Designing a minibinder against a cyanobacterial PilT domain protein

A single tryptophan sits in the site considered here, on a helical face of a PilT domain protein from Cyanophyceae, amid greasy side chains and several lysines. The binder is a helical protein of 82 residues. Every structure and every effect on binding described below comes from a model's predictions, and none has been measured.

The target sequence is: MLLIDTSIWIEVLRDKSKVKAKRLQTIIGDRNYYLPIFTKMELLQGCKNESEWGKINSYLAVQNYLEPDYNSIWENSARLYFELRRKGLTIRSNIDCGIAIVAMENNVILYHCDRDFEAIAKHTILRQKKLNLSQDVSS

The starting binder is: MPDLKNVTAEEFADLVLEALKDGKGLPPKELIRKAARELFPENREALDAFFEAAEDDKEDTDLYETIMILLGQQVRIRAAQQ

The two are predicted to dock like this:
């Protein structure tokens, strides 16, 4: 079971050559995959017009999502961000802390292409894998 | 006629892209639409909205094509799981 971060979806959806989409499909293979619920918000807010919104929103409606414990997610994300800052780590987005918590609470591996998750994993129980979506690397 | 279940994920994505570029007789497009509606019955309204929006906006085809590849993979995965 895979959890695929916003950073991968952004690269795939922006790539006019479709190479990154094909690469992602090869990596996924026949396995089920999920999106963090926060990724829905992040992809939609990045839309530039109604045409993009319509296509992305319709696609997102058929995806499978992993969710946090809604009773604690905001406090736990703030706590994680605070603790990382005390260790000298600057995380660019508080949402990344939330996505990391979703992965840890659901005991799944987070797939991404954002170095902030590698930094988070050094100080938490986050299991993560950074993907290279360029065509020239692995099989 | 071709058995798309016997191809790799990468080969399937290439077939989808070739059919979409041709523009005529898009069997993979119509096959994906029909299979998705059958395999994701609770999402039929969202699927219909996606396919209808893509037909109305022919100027932004890159996003439509990318989503078709991704959706086709979901259809492939769901179909293999029976």
């Amino acid at each position: 079971m895979l959890l695929i971060d916003t950073s991968i979806w952004i690269e795939v959806l922006r790539d006019k050559s479709k190479v990154k989409a094909k690469r992602l499909q090869t990596i996924i293979g026949d396995r089920n995959y999920y999106l963090p619920i926060f990724t829905k918000m992040e992809l939609l807010q990045g839309c530039k017009n109604e045409s993009e919104w319509g296509k992305i929103n319709s696609y997102l409606a058929v995806q499978n999502y992993l969710e946090p414990d809604y009773n604690s997610i905001w406090e736990n994300s703030a706590r994680l961000y605070f603790e990382l800052r005390r260790k000298g780590l600057t995380i660019r987005s508080n949402i990344d802390c939330g996505i990391a918590i979703v992965a840890m609470e659901n005991n799944v591996i987070l797939y991404h292409c954002d170095r902030d998750f590698e930094a988070i994993a050094k100080h938490t129980i986050l299991r993560q894998k950074k993907l290279n979506l360029s065509q020239d690397v692995s099989s | 006629m071709p058995d798309l279940k016997n191809v790799t994920a990468e080969e399937f994505a290439d077939l989808v892209l070739e059919a979409l570029k041709d523009g005529k007789g898009l069997p993979p497009k119509e096959l994906i639409r029909k299979a998705a509606r059958e395999l994701f019955p609770e999402n039929r309204e969202a699927l219909d909205a996606f396919f209808e929006a893509a037909e109305d906006d022919k100027e932004d085809t890159d996003l439509y094509e990318t989503i078709m590849i991704l959706l086709g993979q979901q259809v492939r995965i769901r179909a293999a799981q029976q």

Each round makes one or more swaps in the working design, the best binder so far, and is compared with it.

Round 1 combines Leu63Asp, Gln73His and Ile77Phe in the binder's third helix. Leu63 nestles among the target's Leu13, Glu52, Lys55 and Ile56, Gln73 meets target Gln25 and Gly29, and Ile77 rests on target Asp30 and Tyr33. The variant is far less likely to bind, by the model, and has no reliable placement. Burying a carboxylate beside a target glutamate is a plausible cause, though the swaps cannot be separated.

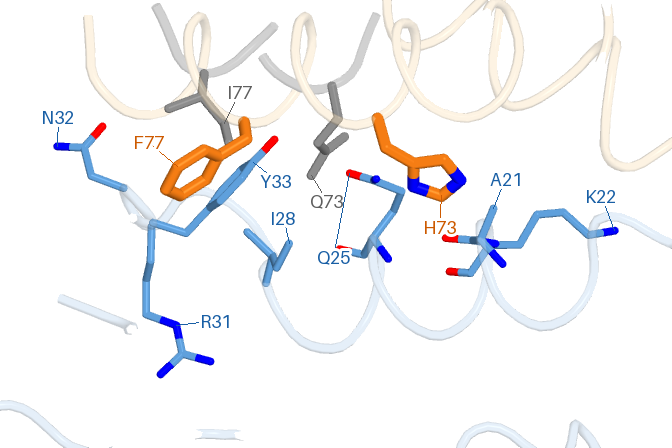
Ile77Phe and Gln73His, overlaid on the earlier pose near target Gln25 and Tyr33, with old side chains gray, new ones orange and target residues blue. Each close-up shows one of several predicted models, with close polar atoms joined by dashes; a bond that most other predictions lack is treated as absent in the text.

Round 2 tries Ile67Thr, Leu71Ile and Gln81Asn. Ile67 lies against target Lys55 and Tyr59, Leu71 grazes target Tyr59 and Val62, and Gln81 hydrogen-bonds to target Asn32. Predicted binding is weaker, and the pose becomes uncertain. Threonine's smaller, more polar side chain may cover the tyrosine poorly.

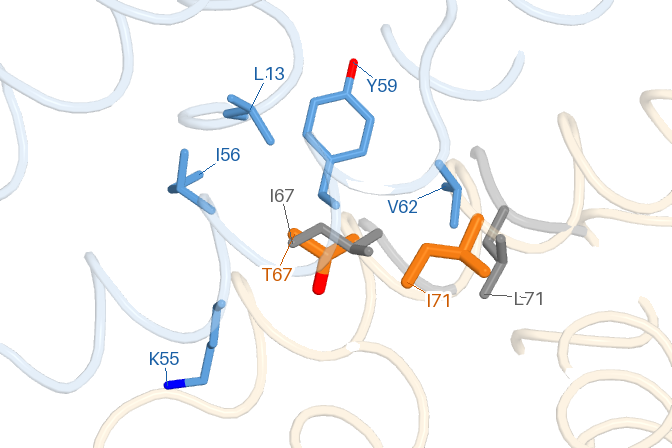
Ile67Thr and Leu71Ile beside target Lys55, Tyr59 and Val62.

Round 3 makes Leu17His in the first helix, where the leucine has no lasting contact with the target. The model sees about the same chance of binding. Histidine reaches target Lys22, apparently too peripheral a contact to matter, and the starting binder remains the working design.

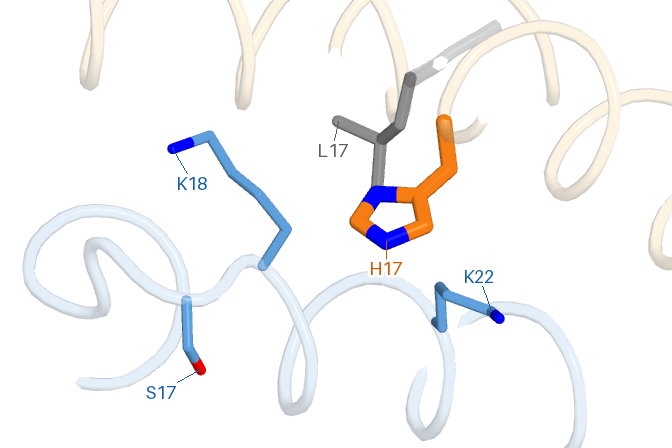
Leu17His near target Lys18 and Lys22.

Round 4 brings Asp60Ser, Leu63Ala and Gln81Arg. Asp60, in a loop, sits near the like charge of target Glu52; Leu63 fills the patch by target Leu13 and Ile56; Gln81 bonds to target Asn32. This binder is predicted to bind far more weakly, with no dependable pose. Any relief from repulsion may be outweighed by the space alanine leaves empty.

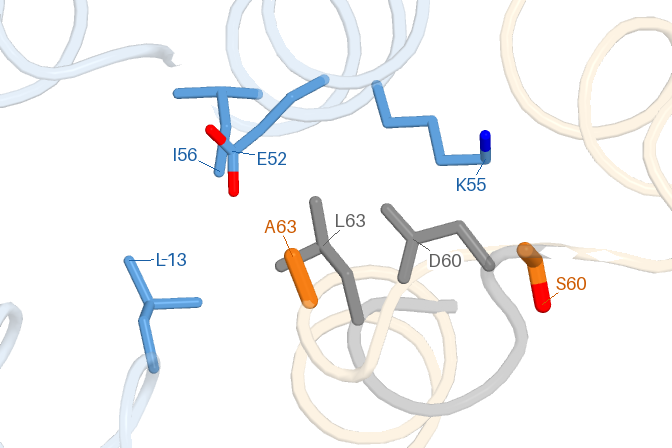
Leu63Ala and Asp60Ser by target Leu13, Glu52, Lys55 and Ile56.

Round 5 joins Ala54Lys, Ile67Ala and Gln81Thr. Ala54 brushes target Lys55, Ile67 covers that lysine and target Tyr59, and Gln81 reaches target Asn32. Binding becomes less likely, by the model. Lys54 finds no partner, Thr81 only skims the asparagine, and Ala67 keeps just the tyrosine. The binder's Phe50 and Leu63 also leave target Lys55, although Ala53 gains it, suggesting looser packing around that lysine.

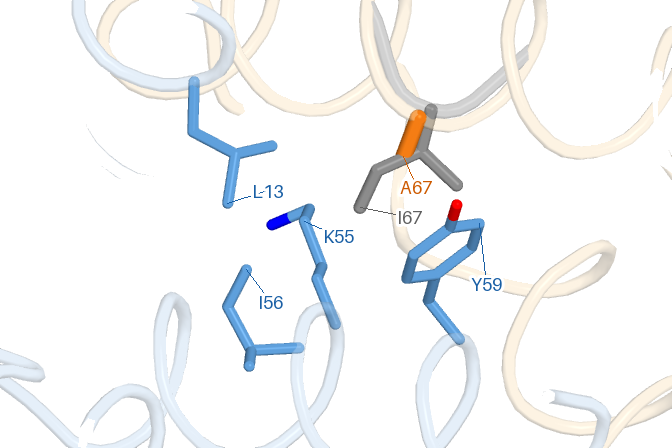
Ile67Ala with target Leu13, Lys55, Ile56 and Tyr59.

Round 6 makes Gly23Val, at a loop position with no regular target contact. The variant is predicted to bind more tightly and becomes the working design. Valine makes no lasting contact either, so the interface does not explain the gain; it might restrain a flexible loop.

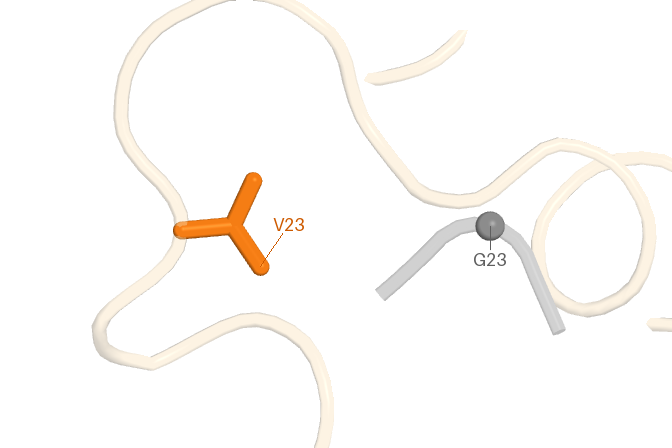
Gly23Val, with the old binder overlaid on the new pose and no target residue close enough to draw.

Round 7 tests Ile67Ala alone, removing the branched side chain that lies on target Lys55 and Tyr59. Predicted binding falls sharply. Alanine retains only the tyrosine, while the binder's Leu70 loses target Val12 and its Gln74 loses a hydrogen bond to the backbone of target Val62. With this swap isolated, the inference is firmer: bulk here helps seat the whole helix.

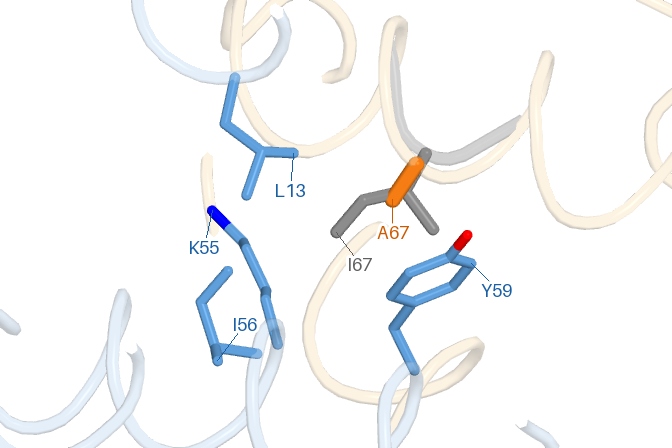
Ile67Ala on its own, facing target Lys55 and Tyr59.

Round 8 lengthens an acid with Asp62Glu. The aspartate touches target Lys16 and forms a salt bridge with target Lys18. The result is less likely to bind, by the model. Glutamate keeps the first contact but loses the bridge, probably because its extra methylene misplaces the charge.

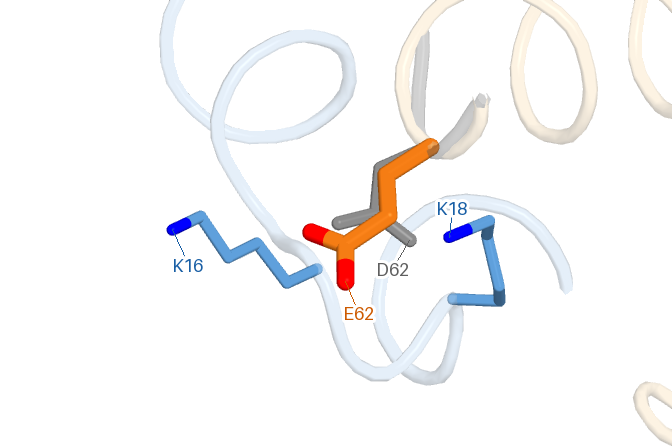
Asp62Glu beside target Lys16 and Lys18.

Round 9 gathers Ala9Pro, Phe40Tyr and Ala80Glu, one in each helix, all at positions without a persistent target contact. Predicted binding is essentially unchanged. Pro9 grazes target Gln25, Tyr40 reaches target Val62 and Glu80 stays free, while the binder's Ile77 slips off target Tyr33. Small gains and losses may cancel, and none of these swaps is kept.

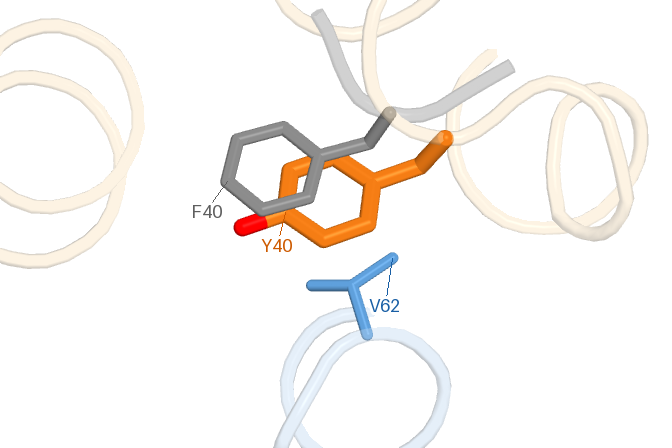
Phe40Tyr next to target Val62.

Round 10 applies Phe50Thr, Asp60Tyr and Asp62Glu. Phe50, in the second helix, leans on target Lys55 and Ser58, Asp60 lies near target Glu52, and Asp62 pairs with target Lys18. The model rates binding far less likely and cannot place the binder with confidence. Asp62Glu already cost something alone, and losing the aromatic ring or crowding the loop may add to that.

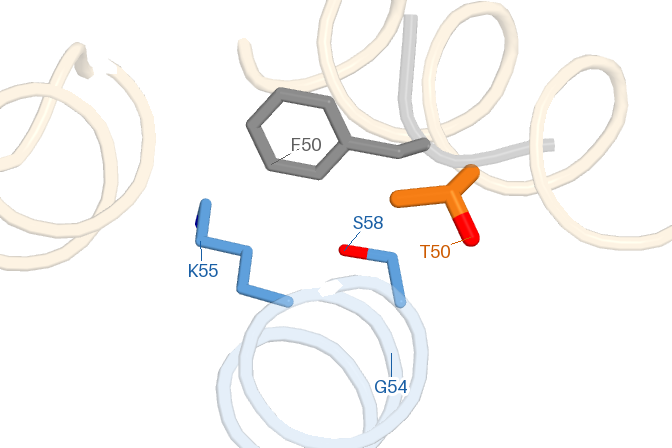
Phe50Thr by target Gly54, Lys55 and Ser58.

Round 11 introduces Ile69Asp, Leu70Lys and Arg76Gln. Ile69 contacts target Lys18 and Gln25, Leu70 sits against target Trp9, Val12 and Tyr59, and Arg76 has no stable partner in the working design. Much weaker binding is predicted, and no trustworthy pose emerges. Two charges now replace greasy side chains, and shedding their water to enter the interface is likely to be costly.

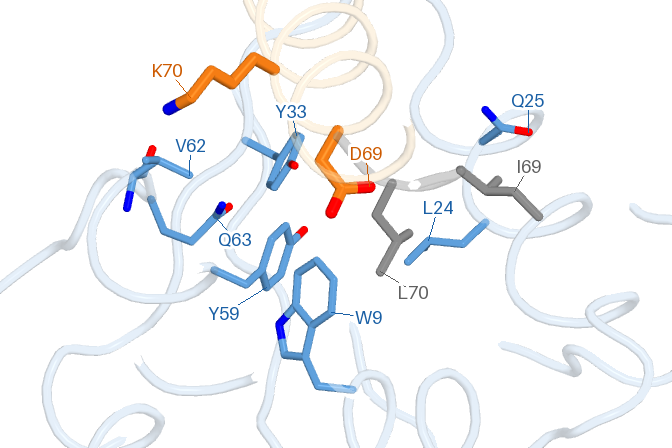
Leu70Lys and Ile69Asp, overlaid on the earlier pose near target Trp9, Gln25 and Tyr59.

Round 12 consists of Ala49Lys, Leu63Lys and Ile69Val. Ala49 skims target Ser58, Leu63 occupies its patch by target Leu13 and Ile56, and Ile69 meets target Lys18 and Gln25. By the model, this variant is much less likely to bind. Lys49 still only skims the serine, and Val69 shifts onto target Ala21. Lys63 forms a salt bridge with target Glu52 but abandons the hydrophobic contacts, and the binder's Asp57 loses its bridge to target Lys55. An ion pair seems a poor substitute for the leucine's packing.

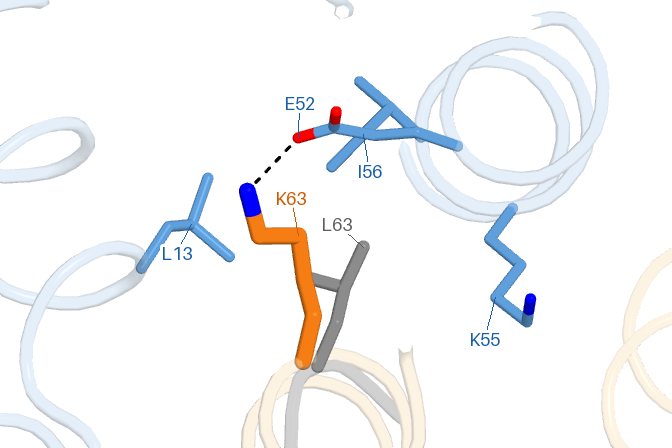
Leu63Lys among target Leu13, Glu52, Lys55 and Ile56.

Round 13 makes Pro28Ser in a loop that stands clear of the target. The predicted strength of binding stays about level. Serine makes no contact either, which suggests a tolerant position, and the working design keeps its proline.

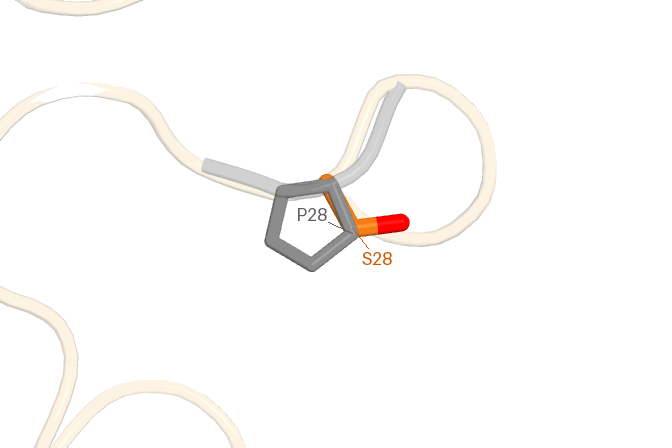
Pro28Ser, with no target residue near enough to draw.

Round 14 combines Pro41Glu in the second helix with Ala80Glu and Gln82Asn at the binder's tail. None of the old residues touches the target consistently. The variant is predicted to bind far more tightly, and all three swaps enter the working design. Only Glu80 makes contact, with the like-charged target Asp30, which hardly explains the gain, and that swap was also part of the neutral round 9. Meanwhile the second helix resettles: Leu39 gains target Val62, Ala53 gains target Gly54, and Phe50 trades packing on target Ser58 for a backbone hydrogen bond, while Asn43 loses its bond to target Ala61. Removing a proline may let this helix sit better, but no variant isolates that.

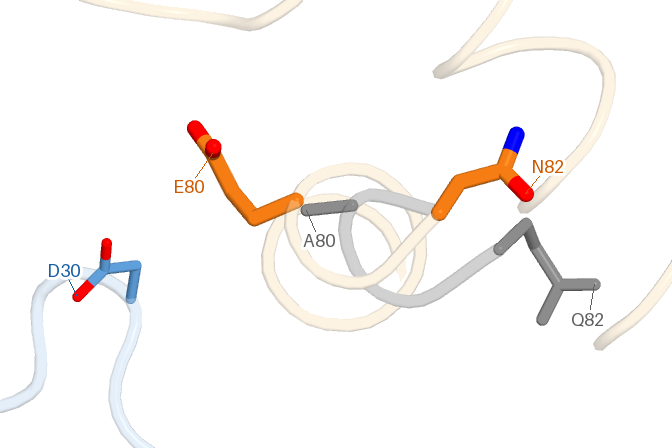
Ala80Glu and Gln82Asn near target Asp30.

Round 15 makes Asp62Asn, neutralizing the residue that touches target Lys16 and bridges to target Lys18. The binder is about as likely to bind as before, by the model, and the swap is not kept. Asparagine holds the first lysine and hydrogen-bonds to the second. Together with round 8, this suggests that length matters more here than charge.

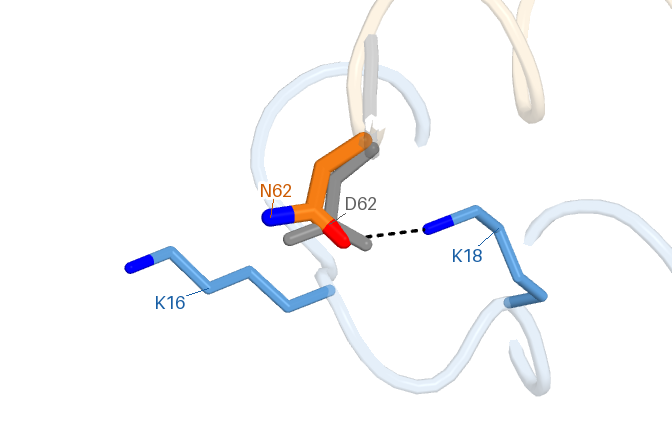
Asp62Asn beside target Lys16 and Lys18.

Round 16 places Ala54Pro in the second helix, where alanine lightly touches target Lys55. Predicted binding weakens. A backbone hydrogen bond to that lysine appears, but the binder's Ala53 loses target Gly54 and Lys55, and its Asp57 loses a hydrogen bond to target Ser51. Proline, lacking an amide hydrogen, probably distorts the helix.

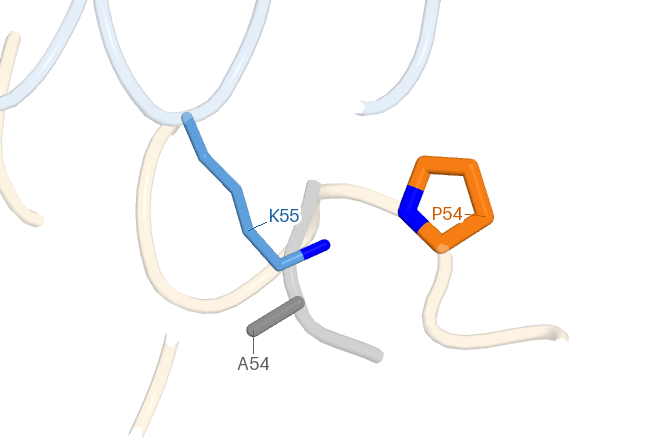
Ala54Pro near target Lys55, with the old binder overlaid on the new pose.

Round 17 tries Leu39Arg, Ala46Leu and Leu70Phe. Leu39 rests on target Val62, Ala46 grazes target Ser58, Ala61 and Val62, and Leu70 meets target Trp9, Val12 and Tyr59. The model predicts a large loss of affinity. Arg39 bonds to the backbone of target Val62, and Leu46 presses on target Ala61 and Val62. Phe70 leaves the tyrosine for target Ala21 and Leu24, while the binder's Ile69 loses target Ala21 and Gln25. The larger ring may displace its neighbor, though the other swaps could share the blame.

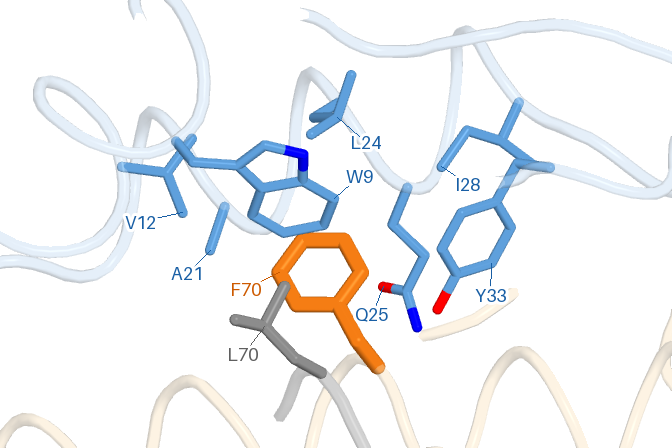
Leu70Phe among target Trp9, Val12, Ala21 and Leu24.

Round 18 makes Ile67Leu, reshaping the side chain on target Lys55 and Tyr59. Predicted binding hardly moves, so isoleucine stays. Leucine keeps both contacts and adds target Leu13, consistent with a need for hydrophobic bulk more than an exact shape.

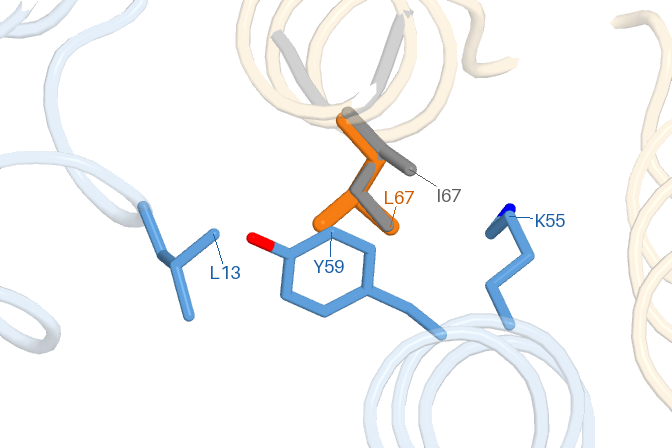
Ile67Leu against target Leu13, Lys55 and Tyr59.

The best design overall is the one from round 14, carrying Gly23Val, Pro41Glu, Ala80Glu and Gln82Asn. It has a confidently modelled interface and is predicted to bind far more tightly than the start.

Its sequence is: MPDLKNVTAEEFADLVLEALKDVKGLPPKELIRKAARELFEENREALDAFFEAAEDDKEDTDLYETIMILLGQQVRIRAEQN

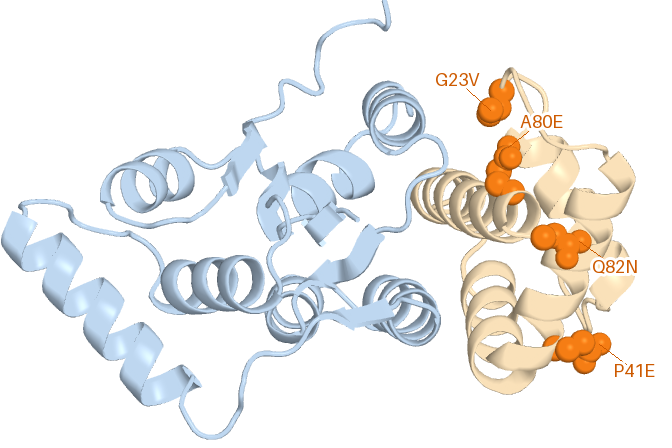
The final complex, with the target pale blue, the binder pale orange and side chains that differ from the start as orange spheres.

The predictions favor a stripe of medium-sized aliphatic side chains along the binder's third helix: Leu63 against target Leu13 and Ile56, isoleucine or leucine at 67 against target Lys55 and Tyr59, and Leu70 against target Trp9 and Val12. The evidence is cleanest at 67, since 63 and 70 changed only alongside other swaps. At binder position 62, a short polar residue, aspartate or asparagine, suits target Lys18. The second helix supports this core, with Leu39 and Leu47 on target Val62 and Phe50 on target Lys55.

The model disfavors variants that shrink or charge the stripe, put a large ring at 70, lengthen the acid at 62 or insert proline at 54. Its gains come from positions that had no steady target contact, so it favors preserving the core while exploring the loops and helices around it.